# Fitting a minibinder to the strands of a LexA family protein

Exposed β-strands pose a mixed chemical problem: their backbone needs hydrogen-bond partners, their greasy side chains need cover, and nearby charges need water or a countercharge. Such a site, on a LexA family protein from Enterobacteriaceae, was the target of an 85-residue minibinder. All structures and binding outcomes here were predicted, and none was measured.

Target: RREVSALTDARKTLAYDFFRILRAPHEYVVRNRPSTFFVRAAGLSMINAGINDGAILVVDRSLTARHGSIVVALVDGEFTVKILHTYPELLLMPSNPAYKPIRVNPESLEIWGVVTFALNQFSHVHAR

Starting binder: QNSDISYAMVPLKPPEEVTPEDLLMYLEVAKLMLQQGIEVPDGIMEVIKYKFGSVEEALEAMEANFGDLSEEVIERLRKAWEEVQ

A model of the two together, with the target as the first chain:
């Protein structure tokens, strides 16, 4: 159980290293980093966009996010999955009415990657 | 607006760099794509072909880790296996 906490710390550190590429790209890091990642979603903020709790997201870090992209972004030290709105103002939009848009400062917004697929589990994911 | 991501981010790597933990994610992604009729990207199939000696071994690994596979998923994996160089 203690390794869960240690794994969480290691995961945040690894993600932070990759996020530096988006905010202040390092030529050596970008050259040798993969562009495609698999990430497991948690929560319900994107349910109306077809992303269920537990879905696997395919994330492409080589794509430039634009208005309407579903993105993985770092906000206040935490990863979130939202719809990027660049117009009329910069927002990270949930796809669920129960959740509020996140107003972001352009200087603090860190888009980690663009979601290209969401792979939901169907019923009975406990067959193991 | 807390964390919407529950695990570490698993990169798609060249086949020779893939760890056993990464491979489990690739197998799950492949299974889910096959279930939904989504074409499995060549990069994922290349890893699977590299790590398993046959499509039968890959199918066995999927079943062992994720439960019984439908005939549709089995046939789609066989097709994807044959189509990847």
């Amino acid at each position: 159980r203690r390794e869960v906490s240690a794994l969480t710390d290691a995961r945040k550190t690894l993600a932070y290293d990759f996020f530096r590429i988006l905010r202040a790209p390092h030529e050596y890091v970008v050259r040798n980093r993969p562009s495609t990642f698999f990430v497991r979603a948690a929560g319900l903020s994107m349910i109306n966009a077809g992303i269920n709790d537990g879905a696997i997201l395919v994330v492409d870090r080589s794509l430039t996010a634009r208005h309407g992209s579903i993105v993985v972004a770092l906000v206040d030290g935490e990863f979130t999955v939202k719809i990027l709105h660049t117009y009329p103002e910069l927002l990270l939009m949930p796809s669920n009415p129960a959740y509020k848009p996140i107003r972001v400062n352009p200087e603090s917004l860190e888009i980690w990657g663009v979601v290209t697929f969401a792979l939901n589990q169907f019923s009975h994911v406990h067959a193991r | 607006q807390n964390s919407d991501i529950s695990y570490a981010m698993v990169p798609l790597k060249p086949p020779e760099e893939v760890t056993p933990e990464d491979l489990l994610m690739y197998l799950e992604v492949a299974k889910l794509m096959l279930q939904q009729g989504i074409e499995v990207p060549d990069g994922i199939m290349e890893v699977i072909k590299y790590k398993f000696g046959s499509v039968e071994e890959a199918l066995e690994a999927m079943e062992a880790n994720f439960g019984d596979l439908s005939e549709e998923v089995i046939e789609r994996l066989r097709k994807a296996w044959e189509e990847v160089q």

The binder laid its N-terminal loop along target Thr36 to Ala42 and its first helix over target Phe38, Ile56 and Leu119. Each trial mutated the working design, meaning the best binder so far, and was compared with it.

## Trial 1: Tyr7→Trp/Leu12→Asp/Ile44→Arg

Tyr7 had no stable contact, Leu12 hydrogen-bonded to the backbone of target Thr36, and both Leu12 and Ile44 rested against target Phe38. Computed binding went down sharply, leaving no reliable pose. Placing charges beside that aromatic ring probably carried a desolvation cost.

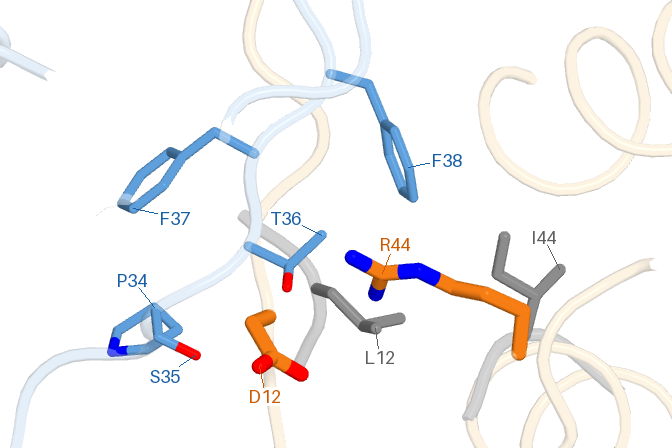
Leu12→Asp/Ile44→Arg near target Thr36 and Phe38, with old side chains gray, new ones orange and target residues blue. Here and below, any dashes link polar atoms that lie close in one sampled model; the text counts only contacts that most of the models share.

## Trial 2: Ala8→Gly/Val29→Ile

Ala8 grazed target Phe38, while Val29 sat against target Phe38, Ile56 and Leu119. The variant was inferior by the score and could not be placed with confidence. Glycine may have loosened the loop, or isoleucine may have crowded a snug spot.

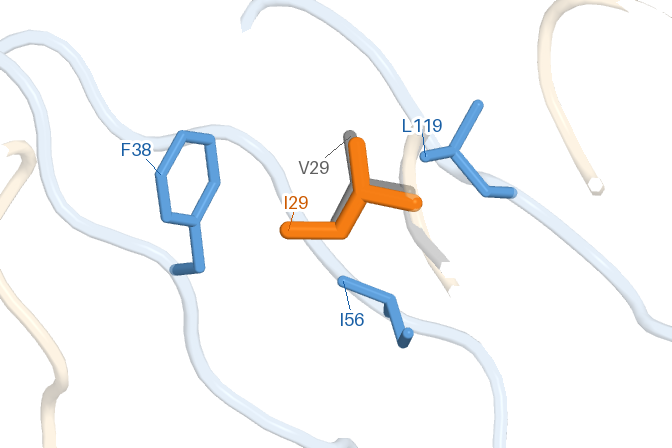
Val29→Ile beside target Phe38, Ile56 and Leu119.

## Trial 3: Met25→Phe/Ile44→Ala/Phe66→Trp

Met25 touched target Phe38 and Ile56, Ile44 touched the same Phe38, and Phe66 had no lasting contact. The modelled interface deteriorated badly, and its geometry became uncertain. A rigid ring at 25 and a truncation at 44 could each have spoiled the fit around target Phe38.

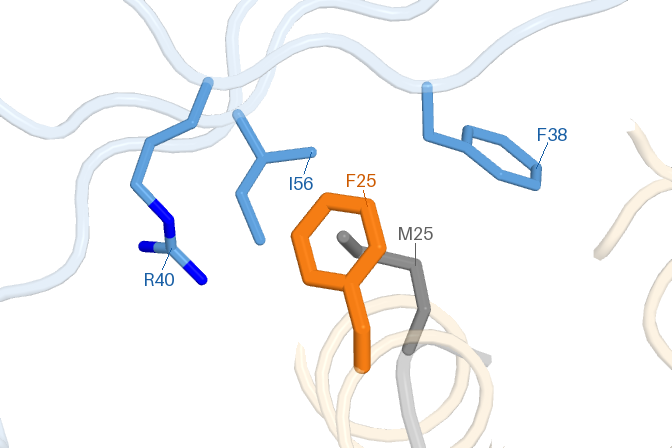
Met25→Phe beside target Phe38, Arg40 and Ile56.

## Trial 4: Ser6→Arg/Pro11→Val/Tyr26→Phe

Ser6 paired with the backbone of target Arg40, Pro11 lay against target Pro34 and Phe37, and Tyr26 met target Phe38. The set was predicted to be very harmful, with no dependable pose. Repulsion from target Arg40 and lost proline rigidity were plausible causes.

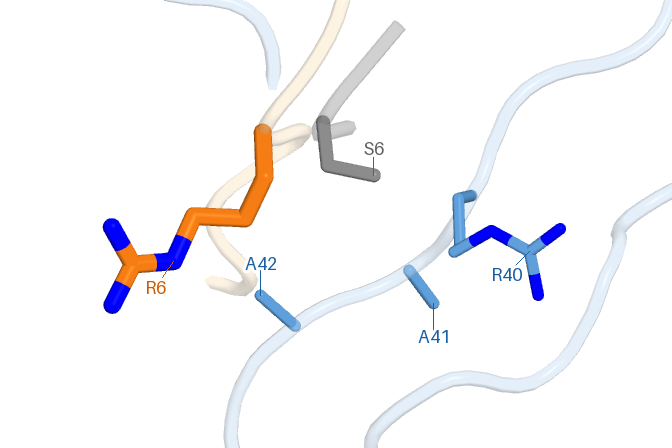
Ser6→Arg beside target Arg40, Ala41 and Ala42.

## Trial 5: Ala8→Val/Glu28→Phe/Met33→Gly

Ala8 brushed target Phe38, and Met33 covered target Leu119. Glu28 formed a salt bridge with target Arg40, touched Ile56 and hydrogen-bonded to Gln121. Predicted binding was far weaker, and no trustworthy complex emerged. Phenylalanine could not replace those polar bonds, and glycine likely cost both packing and helix stability.

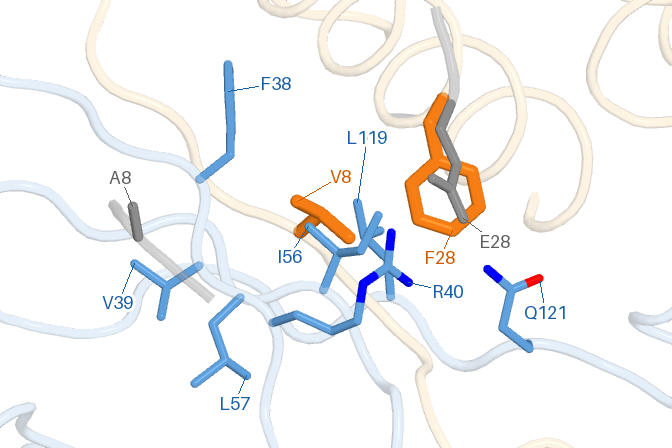
Glu28→Phe/Ala8→Val near target Phe38, Arg40, Ile56 and Gln121.

## Trial 6: Leu32→Phe/Gln35→Asp

Leu32 leaned on target Leu119 and Gln121, whereas Gln35 only skimmed target Phe122. Computed binding dropped steeply, and the pose was unresolved. The ring may have been too bulky, or aspartate, a poor helix former, may have unsettled the first helix.

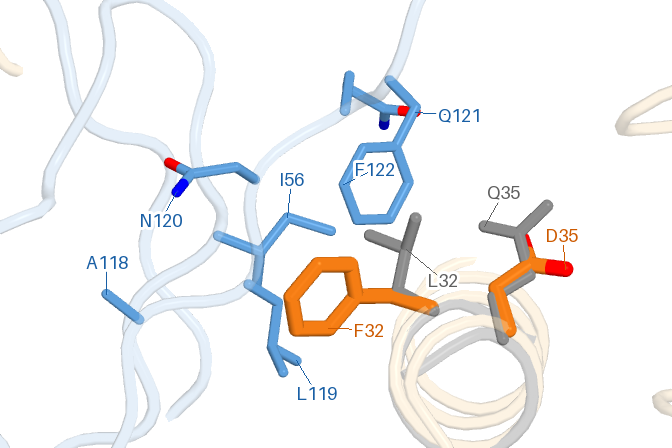
Leu32→Phe/Gln35→Asp near target Leu119, Gln121 and Phe122.

## Trial 7: Gln1→Asn/Met9→Pro

Gln1 grazed target Glu78, and Met9 lay against target Val39, Phe79 and Trp112. This variant was predicted to bind much more tightly and became the working design. Asn1 made no stable contact, while Pro9 kept methionine's partners and added target Phe37. Proline plausibly stiffened the loop in its bound shape while supplying nonpolar surface, although neither mutation was tested alone.

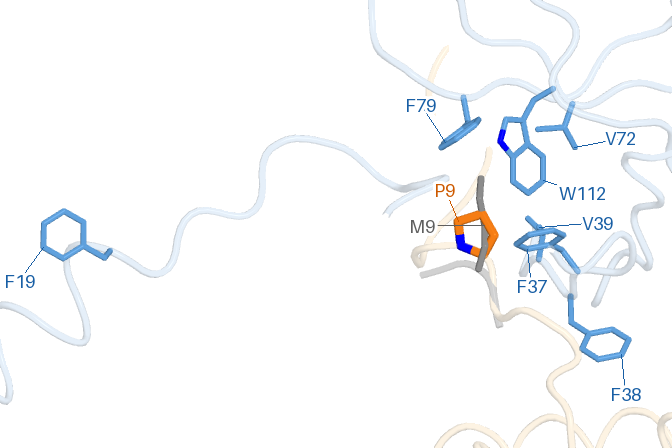
Met9→Pro among target Phe37, Val39, Phe79 and Trp112.

## Trial 8: Asn1→Arg/Glu28→Asp

Asn1 had no regular partner, and Glu28 engaged target Arg40 and Ile56. The pair was far inferior by the score. The binder shifted, with Asp28 keeping both partners and Arg1 brushing target Lys82 and Ile102. The shorter acid may have pulled the helix out of position, or Arg1 may have been repelled by the lysine.

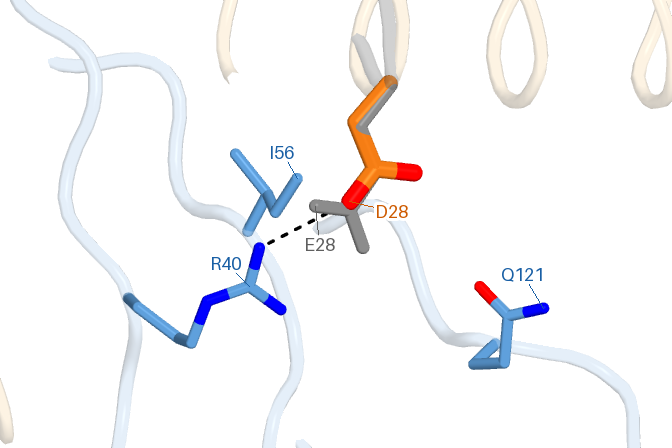
Glu28→Asp near target Arg40, Ile56 and Gln121.

## Trial 9: Asp4→Glu/Val29→Ser

Asp4 hydrogen-bonded to target Ala42, Ser45, Thr80 and Val81 and formed a salt bridge with Lys82. Val29 sat against target Phe38, Ile56 and Leu119. The modelled interface deteriorated severely, with no credible pose. Glutamate may have overshot a closely spaced polar network despite keeping the charge, while serine put a hydroxyl into greasy surroundings.

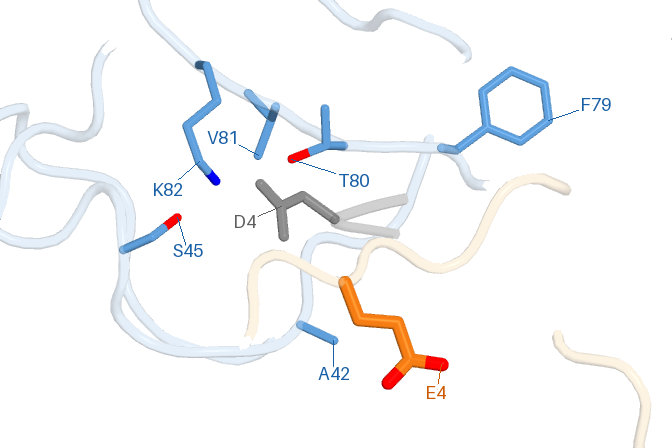
Asp4→Glu beside target Ser45, Thr80, Val81 and Lys82.

## Trial 10: Ile5→Leu/Ala8→Gly/Met33→Phe

Ile5 contacted target Val39, Val72, Phe79 and Val81, Ala8 had no persistent partner, and Met33 touched target Leu119. Computed binding went down. Phe33 added target Val58 and Phe117, Gly8 grazed target Phe38, and Leu5 kept only target Val39 and Phe79. The pose moved, and Asp4 lost its hydrogen bonds to target Thr80 and Val81 and approached the like-charged Glu78. That disruption probably outweighed the added packing and a new bond from binder Ser3 to target Ser45.

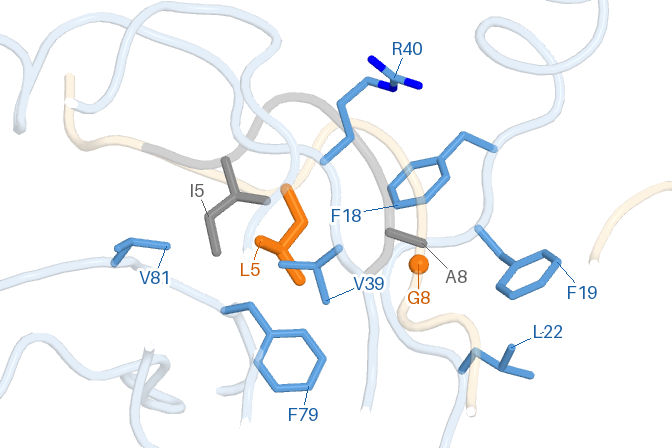
Ile5→Leu/Ala8→Gly near target Val39, Phe79 and Val81.

## Trial 11: Ile5→Leu/Tyr7→Gly/Met33→Phe

Ile5 and Met33 began with the same partners as before, and Tyr7 lightly touched target Arg40. The combination was superior by the score and became the working design. Leu5 met target Val39 and Val81, Gly7 skimmed Val39, and Phe33 spanned target Val58, Phe117 and Leu119, with the Asp4 network intact.

Wider hydrophobic cover from Phe33 was a likely benefit, though it was not isolated. Because this variant differed from the previous one only at 7 and 8, the placement of glycine, or the removal of tyrosine, apparently mattered.

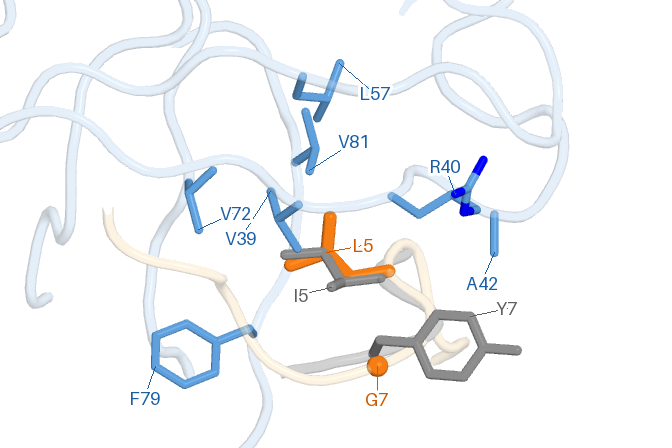
Ile5→Leu/Tyr7→Gly near target Val39, Arg40 and Val81.

## Trial 12: Phe33→Trp/Phe66→Trp

Phe33 covered target Val58, Phe117 and Leu119, while Phe66 had no steady target contact. The pair was predicted to be harmless but no real help, so it was not kept. Trp33 had the same partners, Trp66 gained none, and binder Glu28 lost its hydrogen bond to target Gln121. The patch seemed to accept a larger ring without rewarding it.

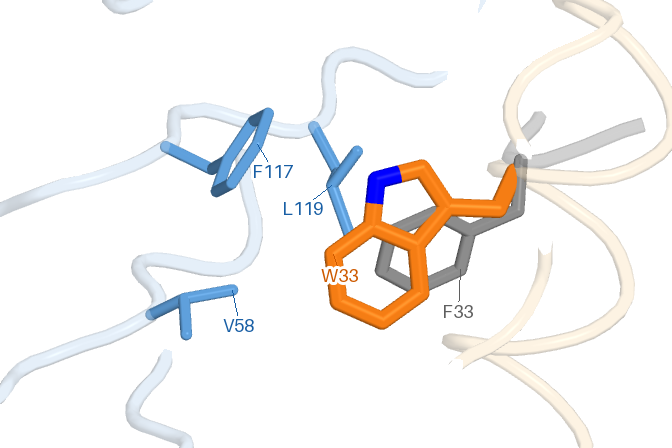
Phe33→Trp against target Val58, Phe117 and Leu119.

## Trial 13: Asp4→Val/Pro11→Ile/Gln36→His

Asp4 held its polar network, Pro11 met target Pro34 and Phe37, and Gln36 grazed target Leu119, Asn120 and Phe122. Computed binding fell heavily, and the binder had no convincing placement. Valine could supply neither side-chain hydrogen bonds nor a salt bridge, and losing Pro11 may have compounded the damage.

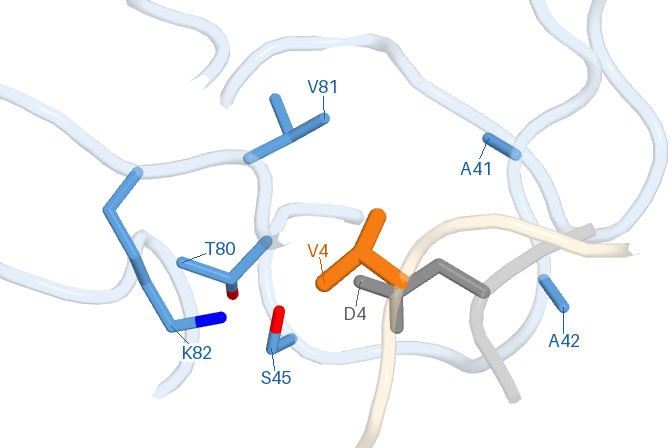
Asp4→Val beside target Ser45, Thr80 and Lys82.

## Trial 14: Ala8→Met/Tyr26→Leu/Glu28→Arg

Ala8 brushed target Phe38 and Val39, Tyr26 rested on that Phe38, and Glu28 engaged target Arg40, Ile56 and Gln121. These mutations were predicted to be highly harmful, leaving the pose in doubt. Charge reversal facing target Arg40 was the clearest suspect, though losing an aromatic neighbor of target Phe38 could have contributed.

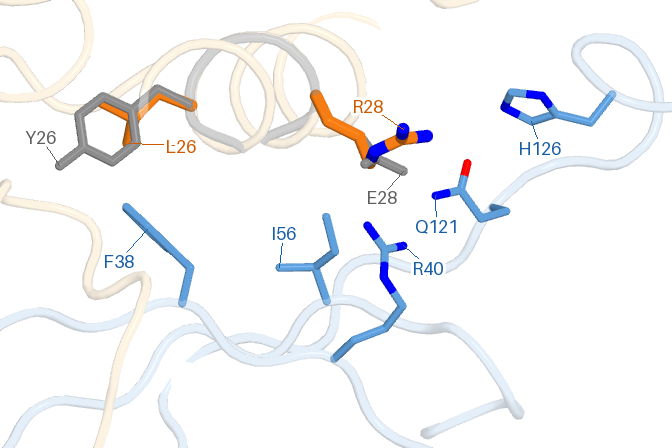
Glu28→Arg/Tyr26→Leu near target Phe38, Arg40 and Gln121.

## Trial 15: Ser3→Tyr/Glu28→Asp

Ser3 just reached target Ala42, and Glu28 again engaged target Arg40, Ile56 and Gln121. The variant was predicted to bind more weakly. Tyr3 added no contact, and Asp28 kept the salt bridge and packing but lost target Gln121. Shorter reach fitted both Asp28 results, although that hydrogen bond had vanished without penalty in trial 12 and was probably not the whole explanation.

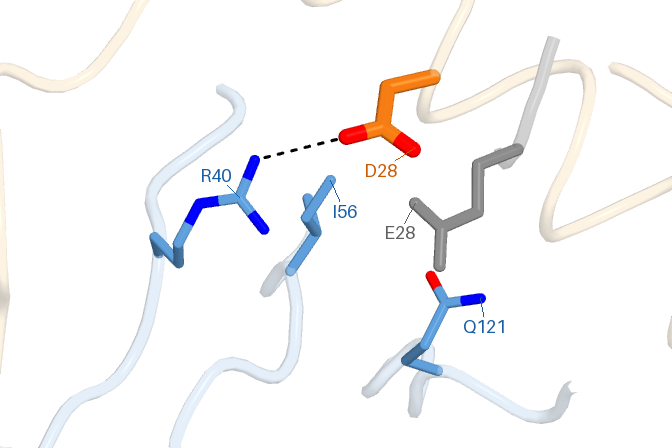
Glu28→Asp beside target Arg40, Ile56 and Gln121.

## Trial 16: Asn1→Tyr/Ser6→Lys/Gly7→Val

Asn1 and Gly7 lightly touched target Glu78 and Val39 respectively, and Ser6 paired with the backbone of target Arg40. The modelled interface deteriorated greatly. Lys6 kept that pairing and added target Ala42, but Tyr1 and Val7 had no stable partners and binder Leu5 lost target Val81. As in trial 4, a positive charge near target Arg40 may have hurt, or valine may have strained the loop.

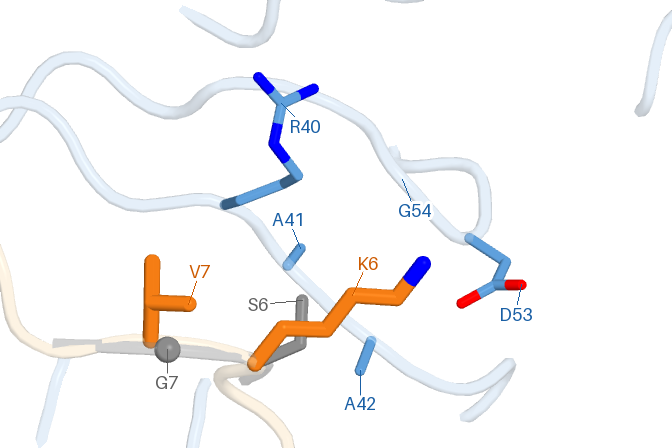
Ser6→Lys/Gly7→Val near target Arg40, Ala41 and Ala42.

## Trial 17: Leu5→Phe/Pro11→Met/Leu12→Tyr

Leu5 touched target Val39 and Val81, Pro11 target Pro34 and Phe37, and Leu12 target Thr36 and Phe38. The result was inferior by the score. Phe5 spread to further target residues, including Leu14, Phe18 and Phe79, and Met11 traded target Pro34 for Leu22 and His26. However, Tyr12 lost the backbone bond to target Thr36, binder Asp4 lost target Ser45, and binder Tyr26 left target Phe38. The bulk seemed to add contacts by displacing established ones.

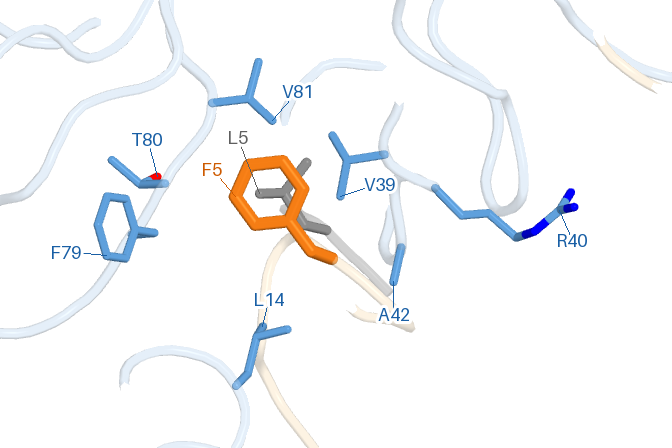
Leu5→Phe among target Leu14, Val39, Phe79 and Val81.

## Trial 18: Asp4→Val/Leu5→Tyr/Met25→Tyr

Asp4 made its polar bonds, Leu5 met target Val39 and Val81, and Met25 lay against target Phe38 and Ile56. Computed binding went down by a wide margin. Val4 kept the backbone bond to target Ala42 and touched Phe79 but lost the other polar bonds. Tyr5 exchanged target Val81 for Val72 and Phe79, while Tyr25 kept methionine's partners. New backbone bonds from binder Ser3 to target Thr80 and Val81 apparently could not make up for the missing carboxylate.

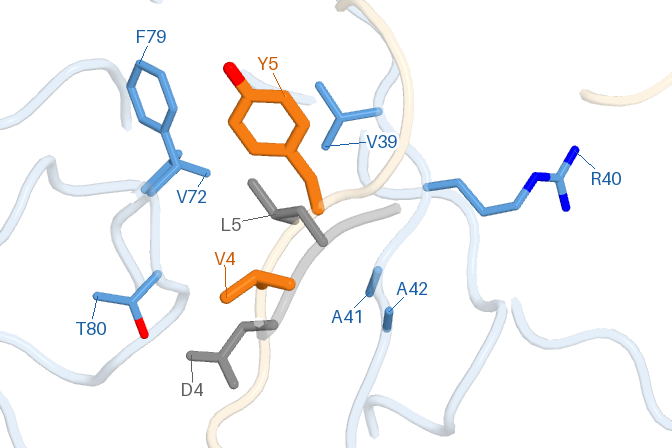
Asp4→Val/Leu5→Tyr near target Val39, Ala42, Phe79 and Thr80.

## The resulting design and what this target wants

The best design came from trial 11 and carried Gln1→Asn/Ile5→Leu/Tyr7→Gly/Met9→Pro/Met33→Phe. It was far superior to the start by the score, and its interface was predicted with confidence.

Final binder: NNSDLSGAPVPLKPPEEVTPEDLLMYLEVAKLFLQQGIEVPDGIMEVIKYKFGSVEEALEAMEANFGDLSEEVIERLRKAWEEVQ

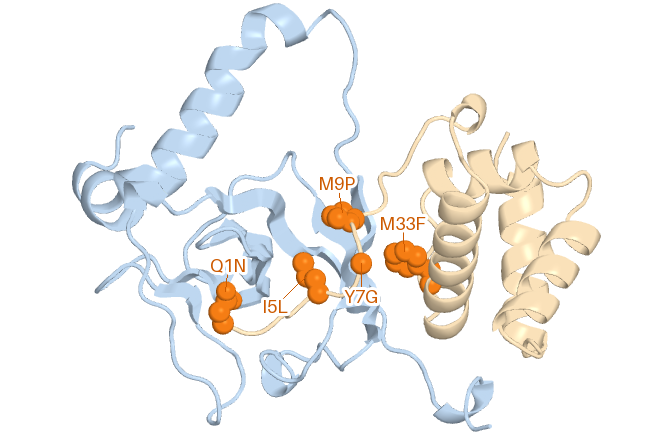
The final complex, with the target pale blue, the binder pale orange and side chains that differ from the start as orange spheres.

The predictions favored a loop whose backbone at binder positions 4, 6, 10 and 12 paired with target Ala42, Arg40, Phe38 and Thr36. Within it they favored a short acid at 4 for target Ser45, Thr80 and Lys82, an aliphatic residue at 5, a small neutral one at 6, and prolines at 9 and 11 against target Phe37. Glycine appeared in an improved design at 7, but only in poorer ones at 8.

Around target Phe38, the predictions favored retaining binder Leu12, Met25, Tyr26, Val29 and Ile44. They also favored glutamate at 28 opposite target Arg40, leucine at 32, and an aromatic ring at 33 over target Val58, Phe117 and Leu119.

Since mutations always came in groups, these preferences remained inferences. The predictions argued for avoiding charges beside target Phe38, positive residues near target Arg40, changes to the length or charge of either acid, and bulk that adds contacts at the expense of the loop's hydrogen bonds.